The target is a DUF1285 domain-containing protein from Pseudomonadota: MSQAHINPAAIAASIEQAINHPSLPPVSQWQPNHCDDIDIVIKSNGQWFFHGTPINRPQLVRLFSTVLRKEQADYYLVTPVEKLKVIVEDAPFIAVAVEITEENRHQQLVFTTNVGDKVLLGADHPLQVRFVAEQSKPYILVRDQLEALINRNVFYELVAKAVVNEIEGNCHLGLWSHGQFFSLGLAS

The starting design is a 65-residue minibinder: MKRKRYSSSFQKIFQELEATLEDFDELIKRTKNPKIRRRLRRLYRIALFLMEFREDQEDEEEEDR

Predicted starting complex, target first:
Amino acid sequence: MSQAHINPAAIAASIEQAINHPSLPPVSQWQPNHCDDIDIVIKSNGQWFFHGTPINRPQLVRLFSTVLRKEQADYYLVTPVEKLKVIVEDAPFIAVAVEITEENRHQQLVFTTNVGDKVLLGADHPLQVRFVAEQSKPYILVRDQLEALINRNVFYELVAKAVVNEIEGNCHLGLWSHGQFFSLGLAS
Amino acid sequence: MKRKRYSSSFQKIFQELEATLEDFDELIKRTKNPKIRRRLRRLYRIALFLMEFREDQEDEEEEDR
Repeated sequence: MSQAHINPAAIAASIEQAINHPSLPPVSQWQPNHCDDIDIVIKSNGQWFFHGTPINRPQLVRLFSTVLRKEQADYYLVTPVEKLKVIVEDAPFIAVAVEITEENRHQQLVFTTNVGDKVLLGADHPLQVRFVAEQSKPYILVRDQLEALINRNVFYELVAKAVVNEIEGNCHLGLWSHGQFFSLGLAS
Repeated sequence: MKRKRYSSSFQKIFQELEATLEDFDELIKRTKNPKIRRRLRRLYRIALFLMEFREDQEDEEEEDR
């Protein structure tokens, strides 16, 4: 029994994960006939605003986040009868923590988003570093087309634990997770 | 025992959601601009829809016992 099993934050996160991963609403199955705008902006730091006023209730933000859908470059809150366009400045989620474990001799990286989702880095949830506005920005796919921007502290943690792997003749700095390698960039 | 532990945490989360919806309803009542008030009511109805959806999911999980 390690100290990690007694950590109150880890216990709380485990309980929250079990509670917050019930069956998600089947948003992809809905084809609403009515489309409109709503005055919601999801800022690049993950905070939600309605008509310029912050939504400071995490449970409400989490609830609405379960019906987000991306259609091309636009984002919507979707129900069976309507979809309401929202503005997303960068990504709709933020990865605020990462946990590195080992299962069956394979390293597993599990990210936690600002809305409580747990995301296993792997083939179904790939990590990509994109060059945006002359900055390297790391993203992980959460579900469907919805990404989380990996916050700066979490990204530094990834870099600190990264290893070198050769891909097509180039040395990459990156991490193994769930049997796959994910590059953070070239090892110069 | 595991279900009892999750039930207790689950009740706390439901209490927070209910309090959030009460605050949301109060915000609607305090909003004077009719366009904004109408949009808040649409968001409130979406939140109610999702609350009912989550309650249905939990009832199904308890019946699987």

The target's site combines a hydrophobic patch (F50, L60, L63, F64), a proline-rich loop (P22 to P26) and charged residues (D36, D37, R57, E82). All structures and outcomes here are computed, and none has been checked by measurement. Each step changes the best design so far, called the template.

## Step 1: L17F

Problem: L17 sits in helix 1 of the starting binder, which cannot be placed reliably on the target. Would L17F help or hurt the interaction?

Solution: Neither, really, says the prediction. The variant has no reliable placement either, and L17 stays.

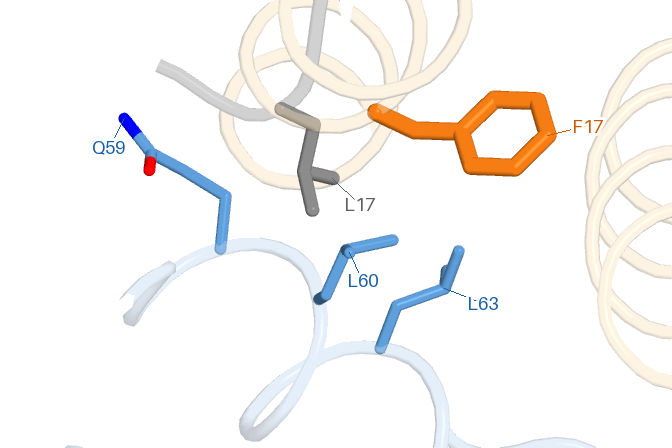
L17F near target Q59, L60 and L63, with the old side chain gray, the new one orange and target residues blue. Each close-up shows one of several predicted models, with close polar atoms joined by dashes; some don't hold up in repeat predictions, and the text doesn't count them.

## Step 2: L50Y

Problem: L50 is in helix 2, its contacts unknown. Would L50Y be a step backward?

Solution: Yes, predicted binding worsens, so L50 stays. Neither design docks convincingly, leaving no contacts to explain why.

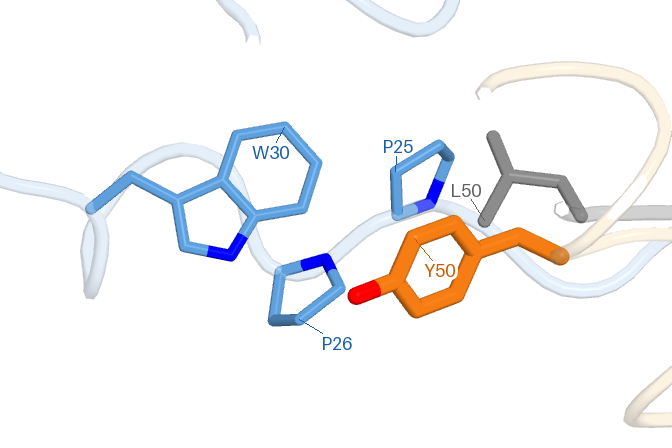
L50Y with the binders overlaid, near target P25, P26 and W30.

## Step 3: R39H/F53Y

Problem: R39 and F53 lie in helix 2, with no known partners. R39H/F53Y: keep or toss?

Solution: Keep; predicted binding improves greatly, and this becomes the template. The binder now has a defined position. H39 rests against target I38, D39, F50 and H51, hydrogen-bonding to H51 and the D39 backbone, while Y53 lies against target P25 and P26. Histidine offers a compact polar ring, and aromatic rings pair well with prolines, so either change or both could be responsible.

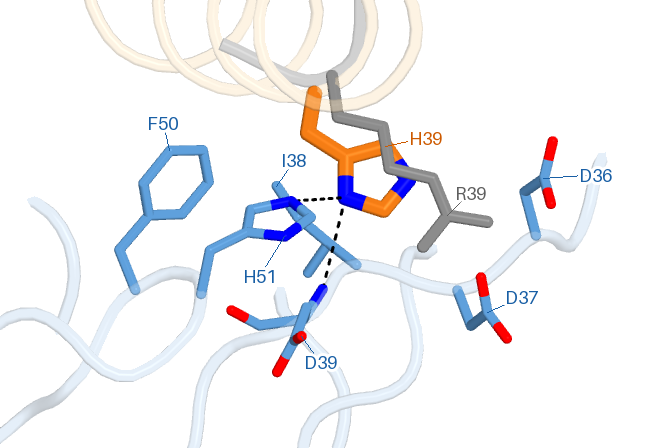
R39H beside target I38, D39, F50 and H51.

## Step 4: E61P

Problem: E61, late in helix 2, makes no lasting target contact. Does E61P make the binder less sticky?

Solution: No, it is predicted to be about equally sticky, and E61 stays. The binder shifts, but P61 finds no partner either. Proline disrupts helices, which probably matters little this near the chain's end.

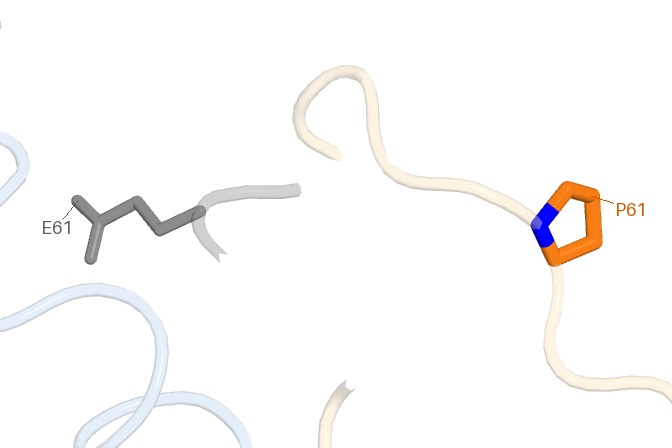
E61P with the binders overlaid and no target residue close enough to draw.

## Step 5: R45A

Problem: R45 in helix 2 forms a salt bridge with target E82. With R45A, does the binder hold on any differently?

Solution: Not really; the modelled hold is much the same, and R45 stays. Alanine loses the bridge, but the binder shifts, its R42 pairs with target E82 and its L17 meets target Q59, which may compensate.

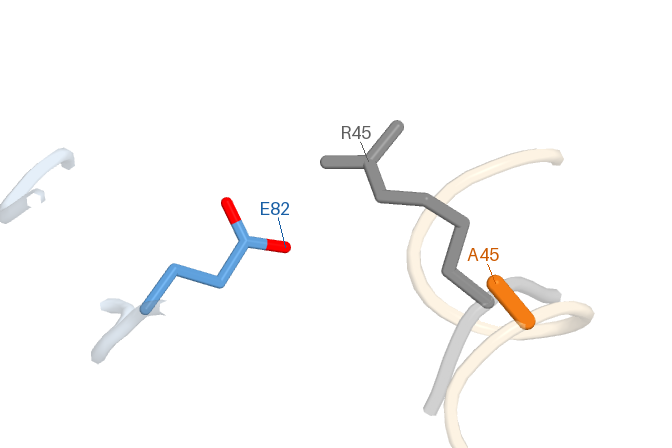
R45A beside target E82.

## Step 6: L40M

Problem: L40 in helix 2 sits against target F50. Is it true that L40M would leave binding unaffected?

Solution: No, binding is predicted to drop, so L40 stays. M40 still touches target F50, but the binder moves, bringing L17 to target Q59 and taking F24 off target F64. Branched leucine may seat the helices better than longer, more flexible methionine.

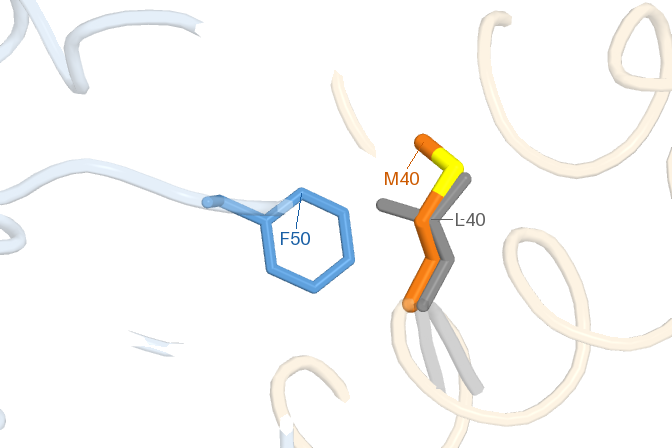
L40M with the binders overlaid, beside target F50.

## Step 7: R42P/E61A

Problem: In helix 2, R42 forms a salt bridge with target D36, hydrogen-bonds to the target's D37 backbone and touches its L84. E61 has no regular partner. Would R42P/E61A help or hurt?

Solution: Hurt, and badly, in the prediction. The variant loses its defined position and is dropped. R42P is the likelier cause, since position 61 tolerated even proline. At 42, proline removes a charge suited to this acidic patch and probably distorts the helix.

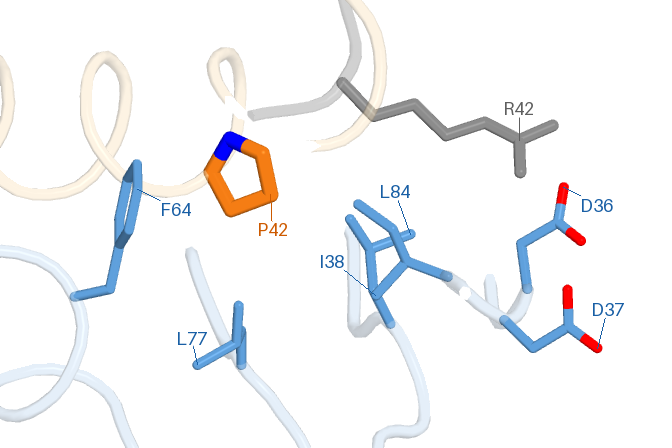
R42P with the binders overlaid, near target D36, D37 and L84.

## Step 8: H39F/R54K

Problem: In helix 2, H39 hydrogen-bonds to target D39 and H51, while R54 only grazes target S23. Would H39F/R54K be a step backward?

Solution: Yes, predicted binding worsens sharply, and the template stands. The variant no longer docks reliably. Phenylalanine cannot make histidine's side-chain hydrogen bonds, so it is more suspect than the conservative R54K, though neither is tested alone.

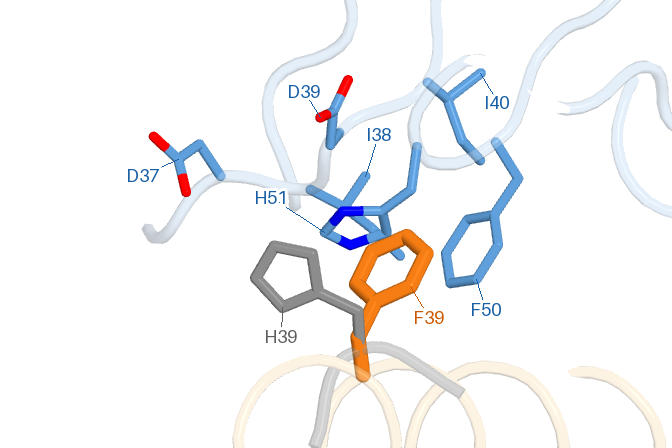
H39F with the binders overlaid, near target I38, D39, F50 and H51.

## Step 9: L50V

Problem: L50 in helix 2 now nestles against target L63 and V67. L50V: keep or toss?

Solution: Either, as computed binding hardly moves; the template retains L50. Valine keeps both partners, while binder I46 gains target L84 and binder F24 loses target F64. This spot seems to suit aliphatic side chains, whereas the larger tyrosine fared worse in the starting design.

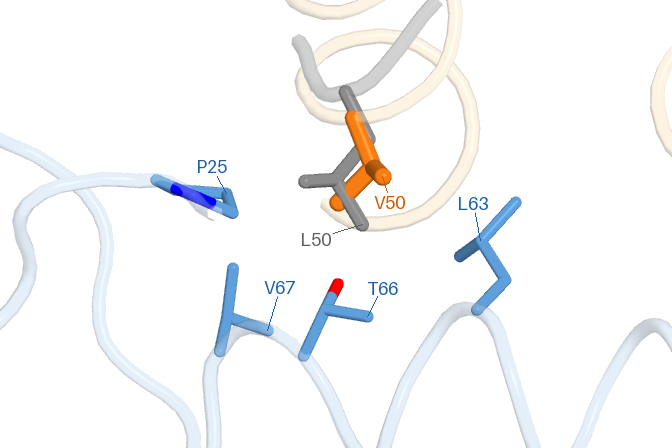
L50V near target L63, T66 and V67.

## Step 10: Q57L

Problem: Q57 in helix 2 has no consistent target contact. Does Q57L make the binder less sticky?

Solution: No, it is expected to be about as sticky, and Q57 stays. Leucine just brushes target S23, probably burying too little surface to matter.

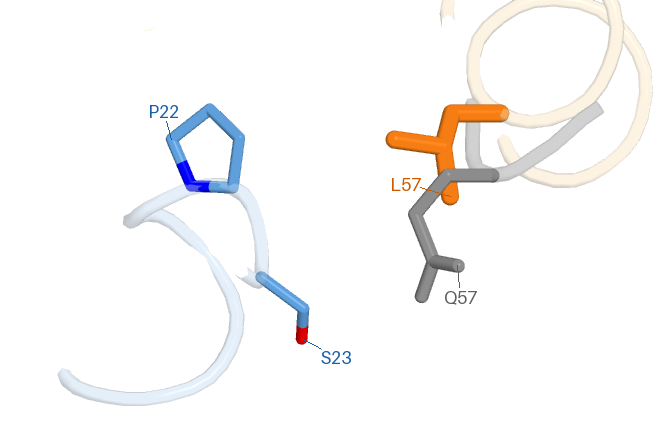
Q57L near target P22 and S23.

## Step 11: F49V

Problem: F49 in helix 2 fits against target W30, T79 and P80. With F49V, does the binder hold on any differently?

Solution: Yes, it loses much of its predicted hold, so F49 stays. No dependable placement remains. Valine is probably too short to fill the space the ring occupies against the target's tryptophan and proline.

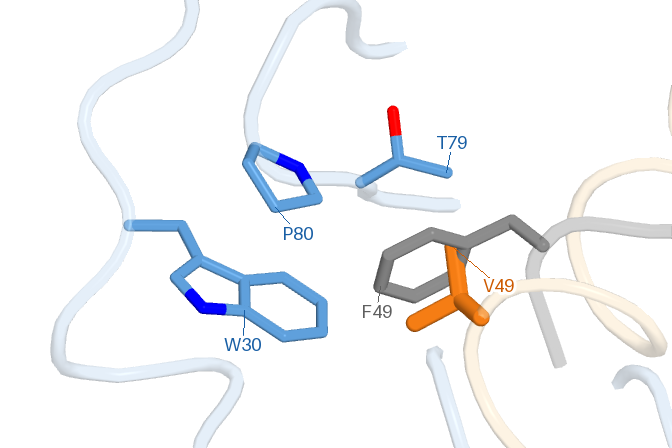
F49V with the binders overlaid, near target W30, T79 and P80.

## Step 12: R54Y

Problem: R54 in helix 2 makes only glancing contact with target S23. Is it true that R54Y would leave binding unaffected?

Solution: No, predicted binding rises greatly, and this becomes the template. Y54 lies against target P22, plausibly because a flat aromatic face covers proline well. The binder also shifts, which may contribute. A few contacts go, but its E16 gains a salt bridge with target R57 and touches target L60 and L63.

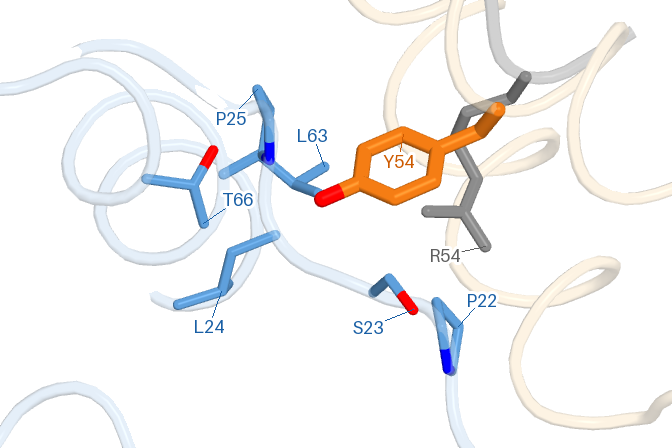
R54Y near target P22, S23, L24 and P25.

## Step 13: D23E/I36K

Problem: D23 in helix 1 forms a salt bridge with target R57, and I36 in helix 2 touches target F50 and H51. Would D23E/I36K help or hurt?

Solution: Neither, really, by prediction, and the template stands. Both new residues keep the old partners, likely because glutamate preserves the charge and lysine's hydrocarbon stem can stand in for isoleucine.

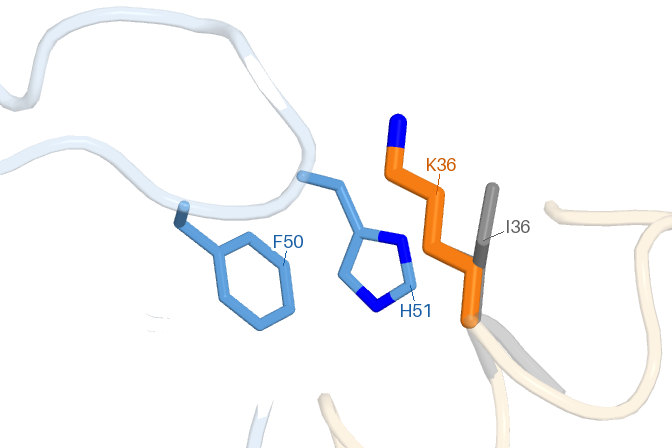
I36K beside target F50 and H51.

## Step 14: R45Q/Q57E

Problem: In helix 2, R45 pairs with target E82. Q57 now touches target P22 and S23, hydrogen-bonding to the latter's backbone. Would R45Q/Q57E be a step backward?

Solution: Yes, a large one for predicted binding, and both changes are dropped. Q45 loses the bridge and E57 only skims target S23. Binder R42 picks up target E82 but loses its hydrogen bond to the target's D37 backbone. Glutamate lacks glutamine's hydrogen-bond donor, which may matter, as may the added net negative charge near an acidic site. Both positions tolerated changes in the previous template, and neither change is isolated here.

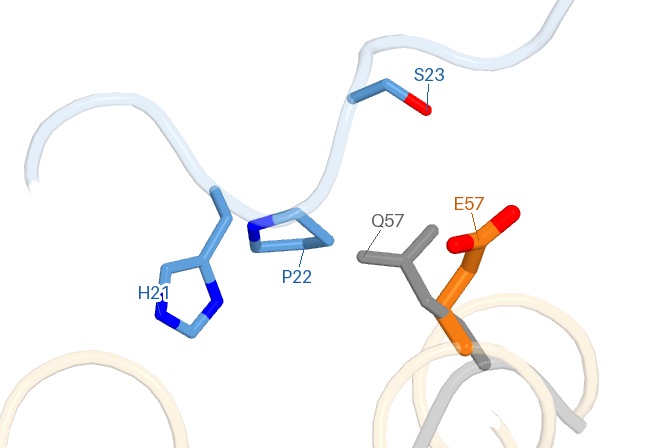
Q57E near target H21, P22 and S23.

## Step 15: I36K

Problem: I36 in helix 2 leans on target F50 and H51. I36K alone: keep or toss?

Solution: Either; predicted binding is essentially unaffected, and I36 stays. Lysine keeps both contacts. As in step 13, binder H39 regains its hydrogen bond to target H51 while binder A47 leaves target F64, perhaps an even trade.

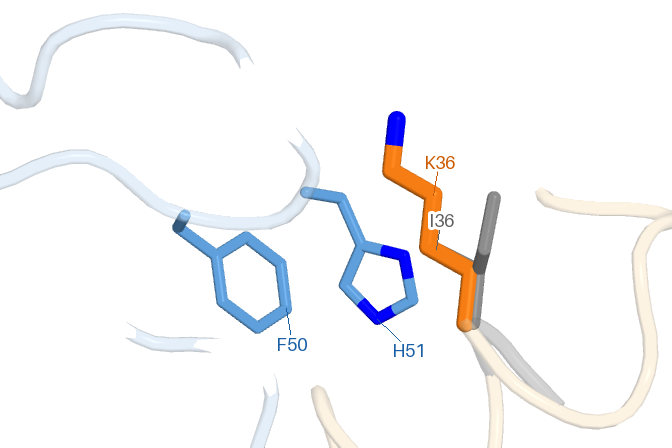
I36K beside target F50 and H51.

## What this target wants

The best design carries R39H/F53Y/R54Y and is predicted to bind far better than the start: MKRKRYSSSFQKIFQELEATLEDFDELIKRTKNPKIRRHLRRLYRIALFLMEYYEDQEDEEEEDR

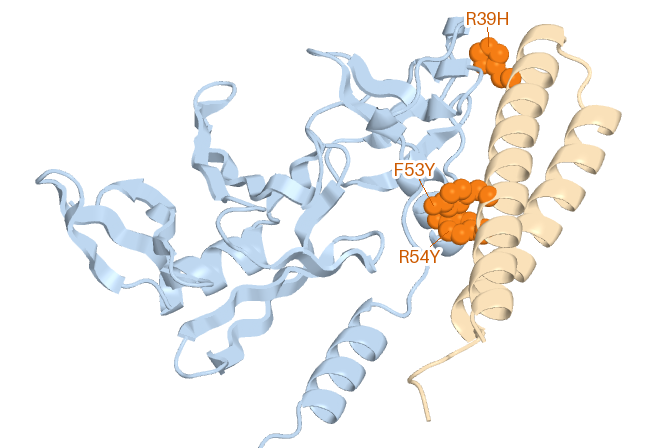
The final complex, with the target pale blue, the binder pale orange and the changed side chains as orange spheres.

The predictions favor an interface carried mainly by helix 2. Aromatic rings meet the target's prolines: F49 at target W30 and P80, Y53 at target P25 and P26, and Y54 at target P22. H39 and R42 bring hydrogen bonds and positive charge to the target's acidic D36 to D39 stretch, though the evidence for these two and Y53 comes from paired changes.

Aliphatic L40, L43, I46 and L50 cover the target's hydrophobic patch, while acidic E16 and D23 in helix 1 pair with target R57. Binder position 36 accepts lysine, 50 accepts valine in the template tested, and 61 seems unimportant.

The predictions argue against shrinking F49, methionine at 40 and, at least in the starting design, tyrosine at 50. They also disfavor R45Q/Q57E together and, probably, proline at 42 or a ring at 39 that cannot hydrogen-bond.